The target is an aldehyde dehydrogenase family protein from Petrotogaceae.

Target sequence: MKSFMKYYNEIKSLYQNQLDLTKKLGEIPNVFSRNVSKLLEMIYGEDKIDSKVISGYIEFVPDQEPYFRLKQQLIDFLGEDWENSDLSSIIGKMAKTAYNRYKRIMDDHDRTETFRLS

Starting minibinder sequence: SLEEEVDALAELARRATPGQYRRVLERRKDLLERADVVYDAILAEEAAAAGAEEGEEEREKRRREKEEIRALIVRLFFLLGTKHKLYEALQ

Computed backbone of the complex, before any changes:
């Protein structure tokens, strides 16, 4: 089984920092899809994958595990790597990290009063 | 046809100057959206045919059509392959 963990390890800290800087729930889907797109670009090469194109095939789904969905066109492009690597596990970990930030923002709004919520 | 439009875009992308790069990207997005609609329709037909009796000839025709659209989508993903310098001109 192939492992792409070394590529995730290179972006993990930056990804977490970008999530930590989010203040609104609506920012999280774009941070997630942009970083998964970057991961795929790192794995397959900038000359073969345009991250701006691929990001439109990646969806953050905070209401059900595994918290993400890829369009079938992208899954078909990934081919055997999707089935025979840790790629889906890595993206699932990234989605869970995004979900944890999503939930924290929701919980913070519930515990603190703000002008716009009142 | 969609294939002819993808062929034309591939030629434009091969010859594009930095000033034309945005037009190439916009056209690619449009063609991808159109190809995705066709691909999704084929996927829906496959789902509808699952568990239903379907002739081998019909199944093979759909498989061929799906493969043709998939190939166009892959070409659009790789459109800028060795054109890294055009991408840098937009940064």
């Amino acid at each position: 089984m192939k492992s792409f963990m070394k590529y995730y390890n290179e972006i993990k800290s930056l990804y977490q920092n970008q999530l930590d800087l989010t203040k609104k729930l609506g920012e999280i889907p774009n941070v997630f899809s942009r970083n998964v797109s970057k991961l795929l670009e790192m794995i397959y090469g900038e000359d073969k994958i345009d991250s701006k194109v691929i990001s439109g095939y990646i969806e953050f789904v905070p209401d059900q595990e595994p918290y993400f969905r890829l369009k079938q066109q992208l899954i078909d492009f990934l081919g055997e790597d999707w089935e025979n690597s840790d790629l889906s596990s890595i993206i699932g970990k990234m989605a869970k990290t995004a979900y944890n930030r999503y939930k924290r923002i929701m919980d913070d709004h519930d515990r603190t009063e703000t002008f716009r919520l009142s | 046809s969609l294939e002819e439009e993808v062929d034309a875009l591939a030629e434009l992308a091969r010859r594009a100057t930095p000033g034309q790069y945005r037009r190439v990207l916009e056209r690619r997005k449009d063609l991808l959206e159109r190809a995705d609609v066709v691909y999704d329709a084929i996927l829906a037909e496959e789902a509808a045919a699952a568990g239903a009796e379907e002739g081998e000839e019909e199944r093979e025709k759909r498989r061929r059509e799906k493969e043709e659209i998939r190939a166009l989508i892959v070409r659009l993903f790789f459109l800028l392959g060795t054109k890294h310098k055009l991408y840098e001109a937009l940064q």

All structures and binding effects described here are computer predictions, not measurements.

The starting binder is the first incumbent, the design against which a variant is judged. In its second helix, L32 packs against target V53, and in its third, R70 grazes target D76. Variant L32I/R70N is predicted to lower affinity. No reliable bound structure emerges. Isoleucine branches closer to the backbone than leucine and may meet V53 less well, while asparagine gives up a positive charge near D76.

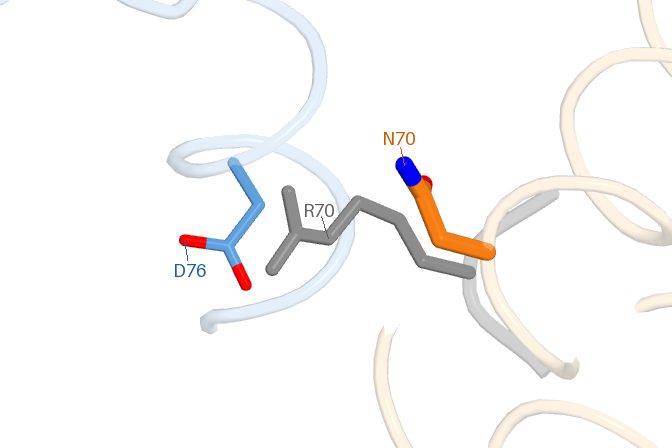
R70N beside target D76, overlaid on the incumbent's pose, with the old side chain gray, the new one orange and target residues blue. Only one of the repeated predictions is pictured each time, with dashes for its possible hydrogen bonds; a bond that most other predictions lack is treated as absent in the text.

Y39R/R70T replaces the same arginine along with binder Y39, which lies against target Q73 and hydrogen-bonds to target D76. The computed outcome is a loss of binding, with no dependable placement on the target. Arginine could in principle pair with D76, but it probably makes a poor substitute for a rigid ring that both packs and positions a hydroxyl.

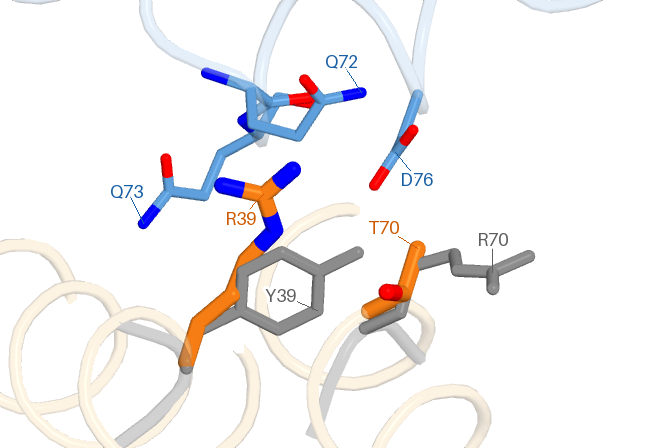
Y39R/R70T overlaid on the incumbent's pose, with target Q72, Q73 and D76.

G81N/H84M alters loop residue G81, which brushes target D47, and fourth-helix residue H84, which brushes target E46. Predicted binding is worse than that of the incumbent, and the docking becomes uncertain. Such faint contacts explain little, although the loop may need a backbone shape that glycine adopts easily.

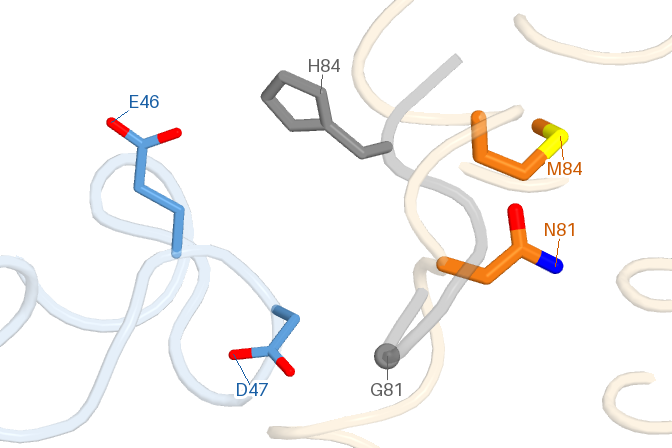
G81N/H84M overlaid on the incumbent's pose, with target E46 and D47.

In R28Q/F78Y, binder R28 starts out packed against target D50 and V53, forming a salt bridge with D50, while loop residue F78 rests on target K48 and F77. The variant is modelled as affinity-lowering, and its orientation is unresolved. Glutamine cannot supply the salt bridge, a plausible cost, though the added hydroxyl at position 78 may also contribute.

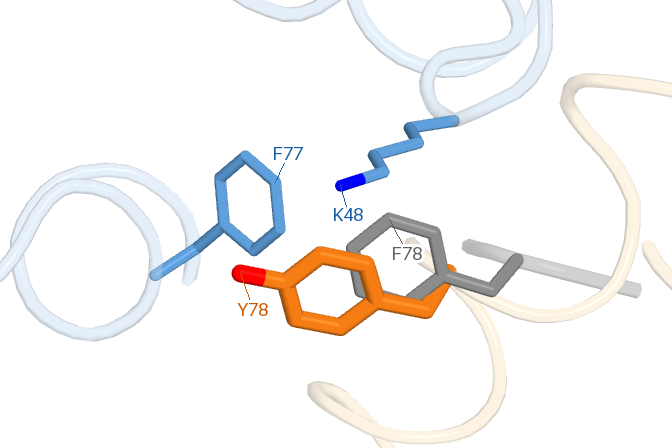
F78Y with target K48 and F77.

R28V/D40S/A44E/F78K changes those two positions again, together with D40, which hydrogen-bonds to target Q73, and A44, which has no lasting contact. The expected outcome is weaker binding. No convincing complex forms in the model. Valine forfeits the salt bridge, serine may fall short of Q73, and lysine brings a like charge toward target K48.

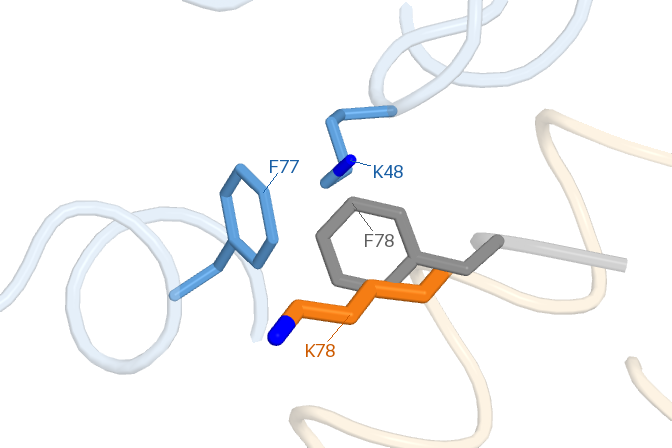
F78K with target K48 and F77.

Y39F/F77L pairs the tyrosine that bonds to target D76 with the binder's own F77, a third-helix residue nestled among target V53, I54, Y57 and F77. Binding is predicted to fall below that of the incumbent, without a trustworthy pose. Both mutations look conservative, yet one deletes a hydrogen-bonding hydroxyl and the other probably underfills a hydrophobic pocket.

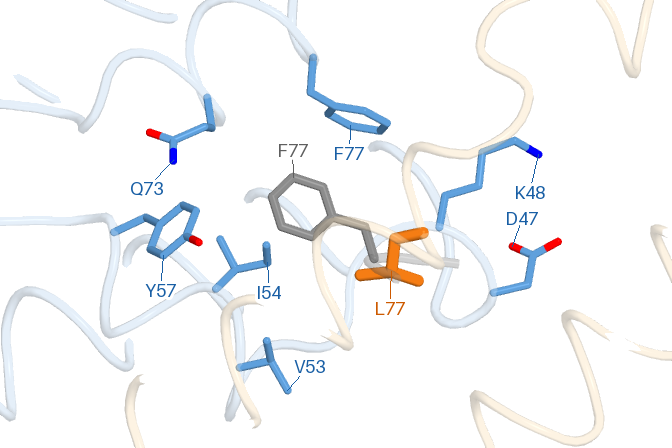
Binder F77L with target residues including V53, I54, Y57 and F77.

L25F/D40E/R70F/L79A involves L25 and R70, which only skim target D50 and D76 respectively, D40, which bonds to target Q73, and L79, which has no steady partner. This variant is computed to enhance affinity and becomes the incumbent. E40 keeps the hydrogen bond, F25 and A79 make no persistent contact, and F70 now packs on target D76 and F77. Extending the aromatic packing is the most visible explanation, though the mutations are not tested separately.

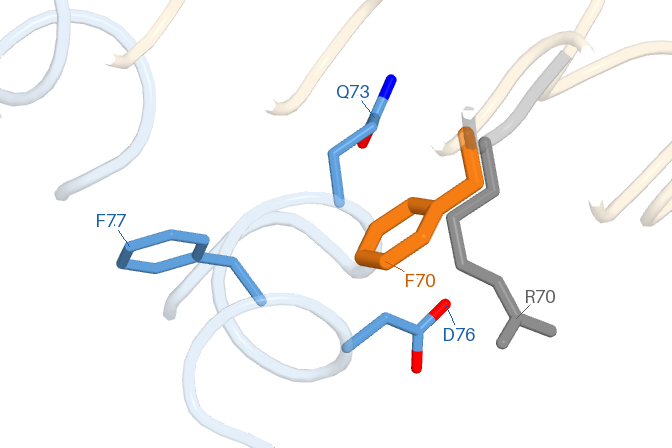
R70F with target Q73, D76 and F77.

D36E/E40L/L76F/F78L reaches across the interface. Binder D36 packs on target Y57 and hydrogen-bonds to target Y57 and Q73, E40 also bonds to Q73, L76 grazes target V53, and F78 lies on target K48, I49 and F77. The predicted outcome is a large loss of binding, leaving no settled pose. A longer acid at position 36 may overshoot its partners, and leucine at position 40 has no side-chain group to bond with Q73.

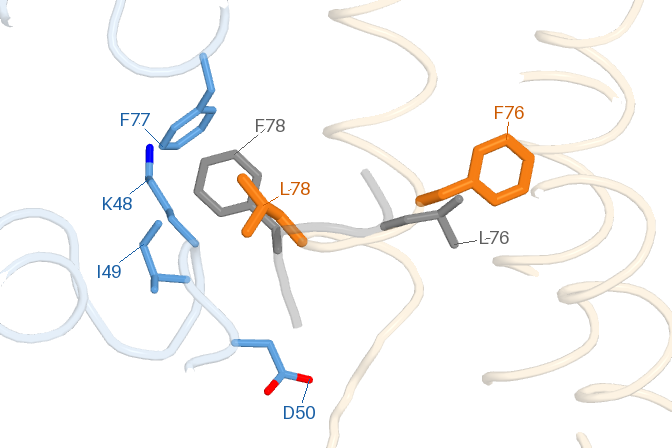
F78L and L76F with target K48, I49, D50 and F77.

R28L/D36L/Y39W/K83F replaces R28, the salt-bridge partner of target D50; D36 and Y39, which bond to the target's Y57, Q73 and D76; and K83, which lightly touches target D47. Modelled binding is far worse than that of the incumbent, and the binder cannot be placed with confidence. Greasier side chains probably leave these polar target groups without suitable partners.

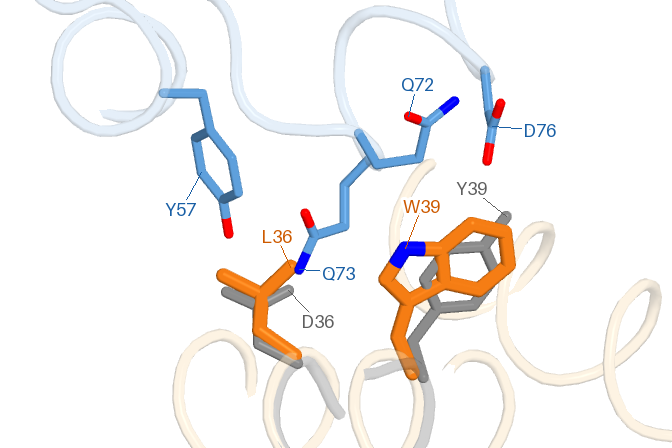
Y39W and D36L overlaid on the incumbent's pose, with target Y57, Q72, Q73 and D76.

V38I/F78S combines a mutation at V38, which has no stable target contact, with one at F78, the ring lying on target K48, I49 and F77. The variant is predicted to enhance affinity greatly and takes over as incumbent. I38 stays off the interface and S78 packs only on K48, while binder F77 trades its contact with target V53 for one with target L74. Removing the bulky neighbor may let F77 and the following loop settle more closely, although an indirect effect of I38 cannot be excluded.

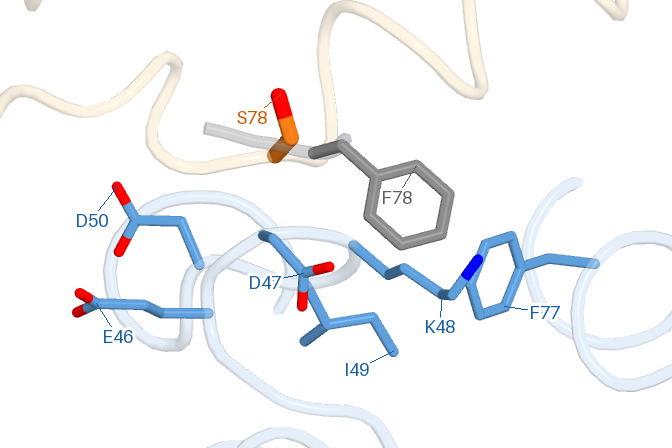
F78S with target E46, D47, K48, I49, D50 and F77.

I73M/K83E is made on this new incumbent, in which binder I73 packs on target Q73, and K83 lies against target E46 and forms salt bridges with target E41 and D50. The computed outcome is a severe loss of binding, with no credible complex. Putting a carboxylate into this acidic cluster probably turns attraction into repulsion, whatever the methionine contributes.

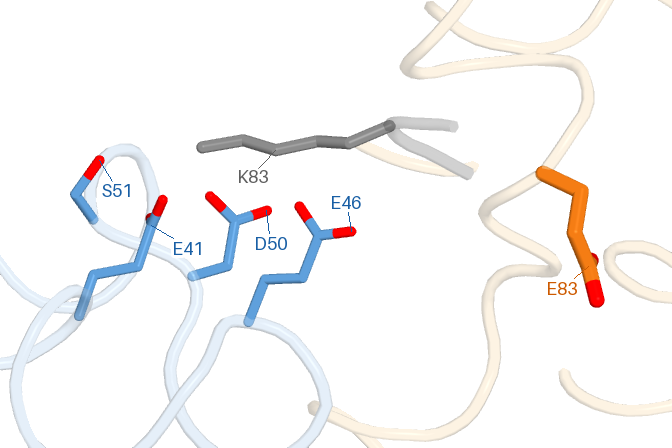
K83E overlaid on the incumbent's pose, with target E41, E46, D50 and S51.

R28Y/D36P/L76F/F77L changes R28, paired with target D50; D36, bonded to target Y57 and Q73; L76, at the edge of target V53; and F77. That phenylalanine now packs on target I54, Y57, Q73, L74 and F77 and makes a backbone hydrogen bond with D50. Expected binding is far below that of the incumbent, and no clear docking survives. Beyond the lost polar groups and aromatic ring, proline is likely to distort the second helix.

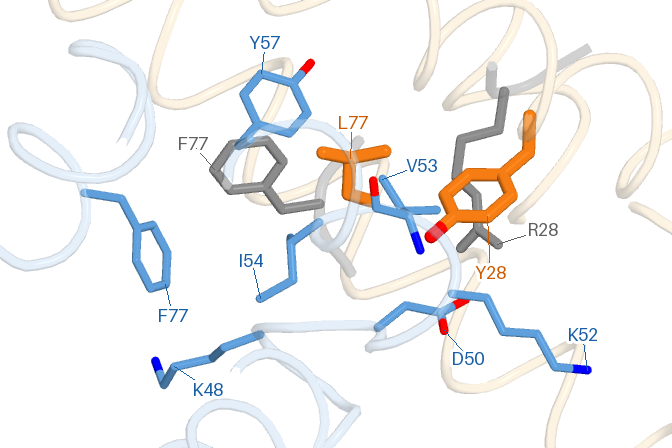
Binder F77L and R28Y overlaid on the incumbent's pose, with target residues including D50, V53, I54, Y57 and F77.

In the incumbent for F25L/E40D/S78Q/A79V, F25 packs on target K52, E40 bonds to target Q73, and S78 touches target K48. A79 rests on target D50 and shares a backbone hydrogen bond with target E46. The variant is modelled as roughly affinity-preserving, so the incumbent stays. D40 and Q78 keep their partners, V79 keeps only D50, and L25 has no steady contact. Binder F77 shifts from target L74 back to V53, and binder H84 stops packing on E46. Either acid therefore seems workable at position 40, and position 78 accepts another uncharged polar residue.

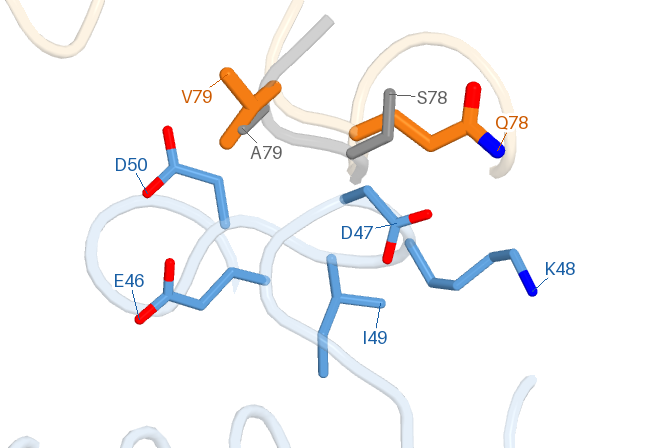
A79V and S78Q with target E46, D47, K48, I49 and D50.

F25R/D36N/Y39F/E40K alters the ring on target K52 along with D36, Y39 and E40, which together hydrogen-bond to target Y57, Q73 and D76. The predicted outcome is a steep drop in binding, with the pose left in doubt. Asparagine keeps the size of aspartate but swaps an acceptor for a donor, phenylalanine lacks the hydroxyl, and lysine reverses a charge. Together they probably dismantle the polar network.

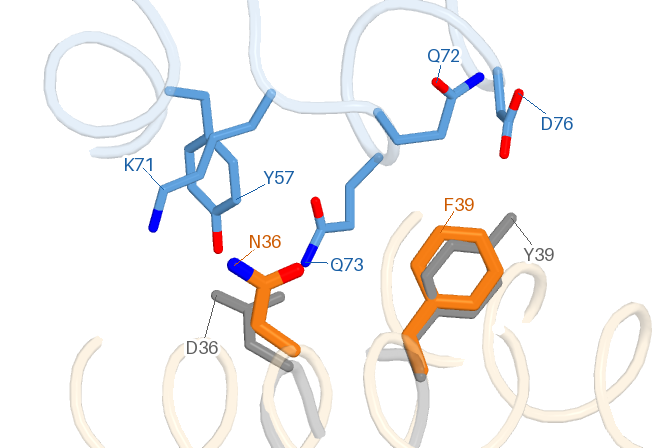
Y39F and D36N overlaid on the incumbent's pose, with target Y57, K71, Q72, Q73 and D76.

L32M/F77Y concerns binder L32, now resting on target Y57, and binder F77, seated among target I54, Y57, Q73, L74 and F77. Computed binding is much worse than that of the incumbent, and no well-defined complex results. The pocket may have neither room nor a partner for a tyrosine hydroxyl, though the more flexible methionine could share the blame.

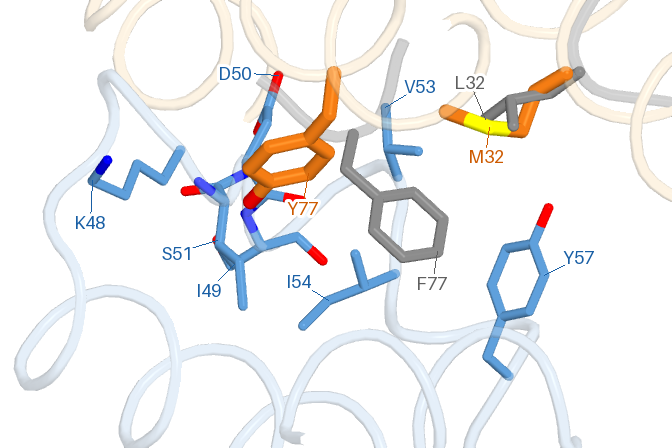
Binder F77Y and L32M overlaid on the incumbent's pose, with target residues including D50, V53, I54 and Y57.

K29A/E68K changes residues in the binder's second and third helices, neither in steady contact with the target. The variant is predicted to enhance affinity and becomes the incumbent. The new side chains also stay clear of the target, and binder F25 loses its packing on target K52, so the contacts do not explain the gain. Helix stabilization by alanine or a more favorable charge distribution is possible.

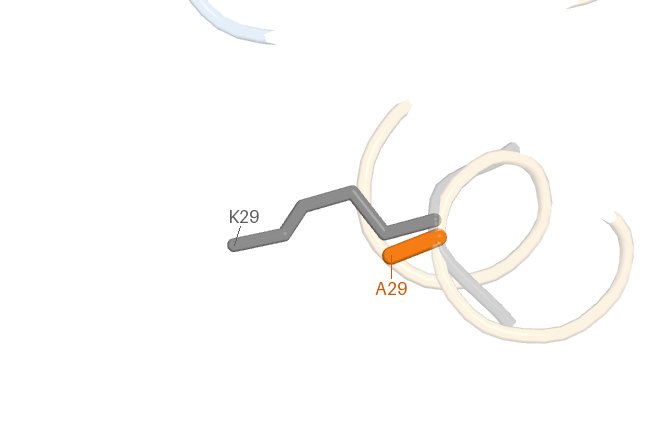
K29A, with no target residue near enough to be drawn.

D36R/K66V joins a mutation at D36, the hydrogen-bond partner of target Y57 and Q73, to one at K66, which makes no regular contact. The modelled outcome is a large loss of binding, without a reliable pose. A long, positive side chain probably cannot fit where a short acceptor sits. Valine, which is less suited to helices, may add to the cost.

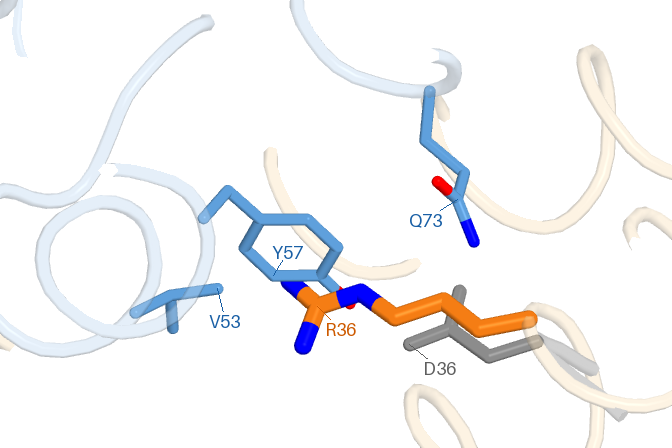
D36R overlaid on the incumbent's pose, with target V53, Y57 and Q73.

D36M/Y39L/F70T/S78D replaces D36 and Y39, which bond to target Y57, Q73 and D76; F70, which packs on target D76 and F77; and S78, which touches target K48. Predicted binding is far worse than that of the incumbent, and the binder's placement is uncertain. Hydrogen-bonding groups and aromatic packing are removed together. Aspartate at position 78, although near K48, may also be repelled by target E46, D47 and D50.

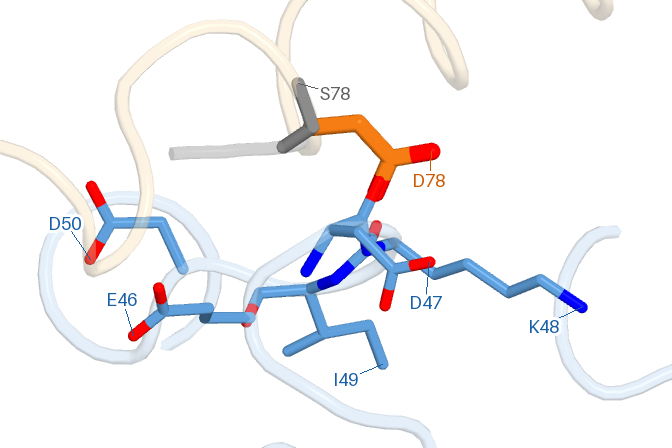
S78D overlaid on the incumbent's pose, with target E46, D47, K48, I49 and D50.

The best design overall is the incumbent established by K29A/E68K, which carries L25F/K29A/V38I/D40E/E68K/R70F/F78S/L79A relative to the start. It is predicted to bind far better than the starting binder, with a confidently modelled interface.

Final sequence: SLEEEVDALAELARRATPGQYRRVFERRADLLERADVIYEAILAEEAAAAGAEEGEEEREKRRREKEKIFALIVRLFSALGTKHKLYEALQ

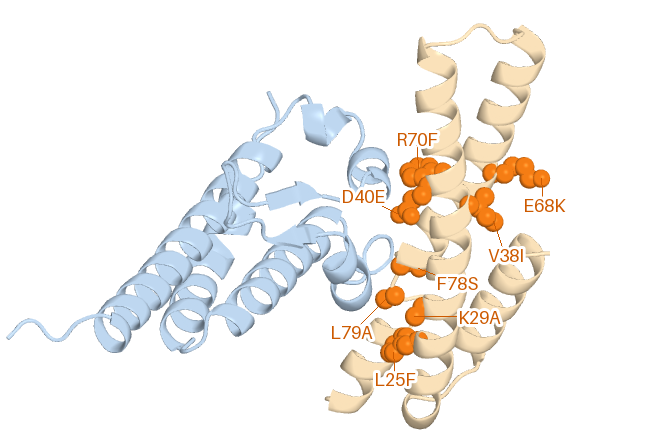
The final complex, with the target pale blue, the binder pale orange and side chains that differ from the start shown as orange spheres.

For this target, the predictions favor a hydrophobic center surrounded by well-matched polar groups, though every variant combines mutations and so each positional preference is an inference. The center is binder F77, whose phenylalanine ring sits among target I54, Y57, Q73, L74 and F77. Binder F70 and V74 add packing on target F77, while binder L32, L43 and I73 cover target V53, Q72 and Q73 respectively.

Along the binder's second helix, the predictions favor arginine at 28 for target D50, aspartate at 36 for target Y57 and Q73, tyrosine at 39 for target D76, and either acid at 40 for target Q73. In the loop, they favor an uncharged polar residue at 78 and a compact one at 79, where the backbone of alanine bonds to target E46. Beyond it, binder K83 supplies positive charge to target E41 and D50, and H84 adds a backbone hydrogen bond with E46.

The changes to avoid are those seen only in variants with weaker predicted binding: replacing binder R28, D36 or Y39, even with a close relative; putting leucine or tyrosine at 77; and placing a charge at 78 or an acid at 83.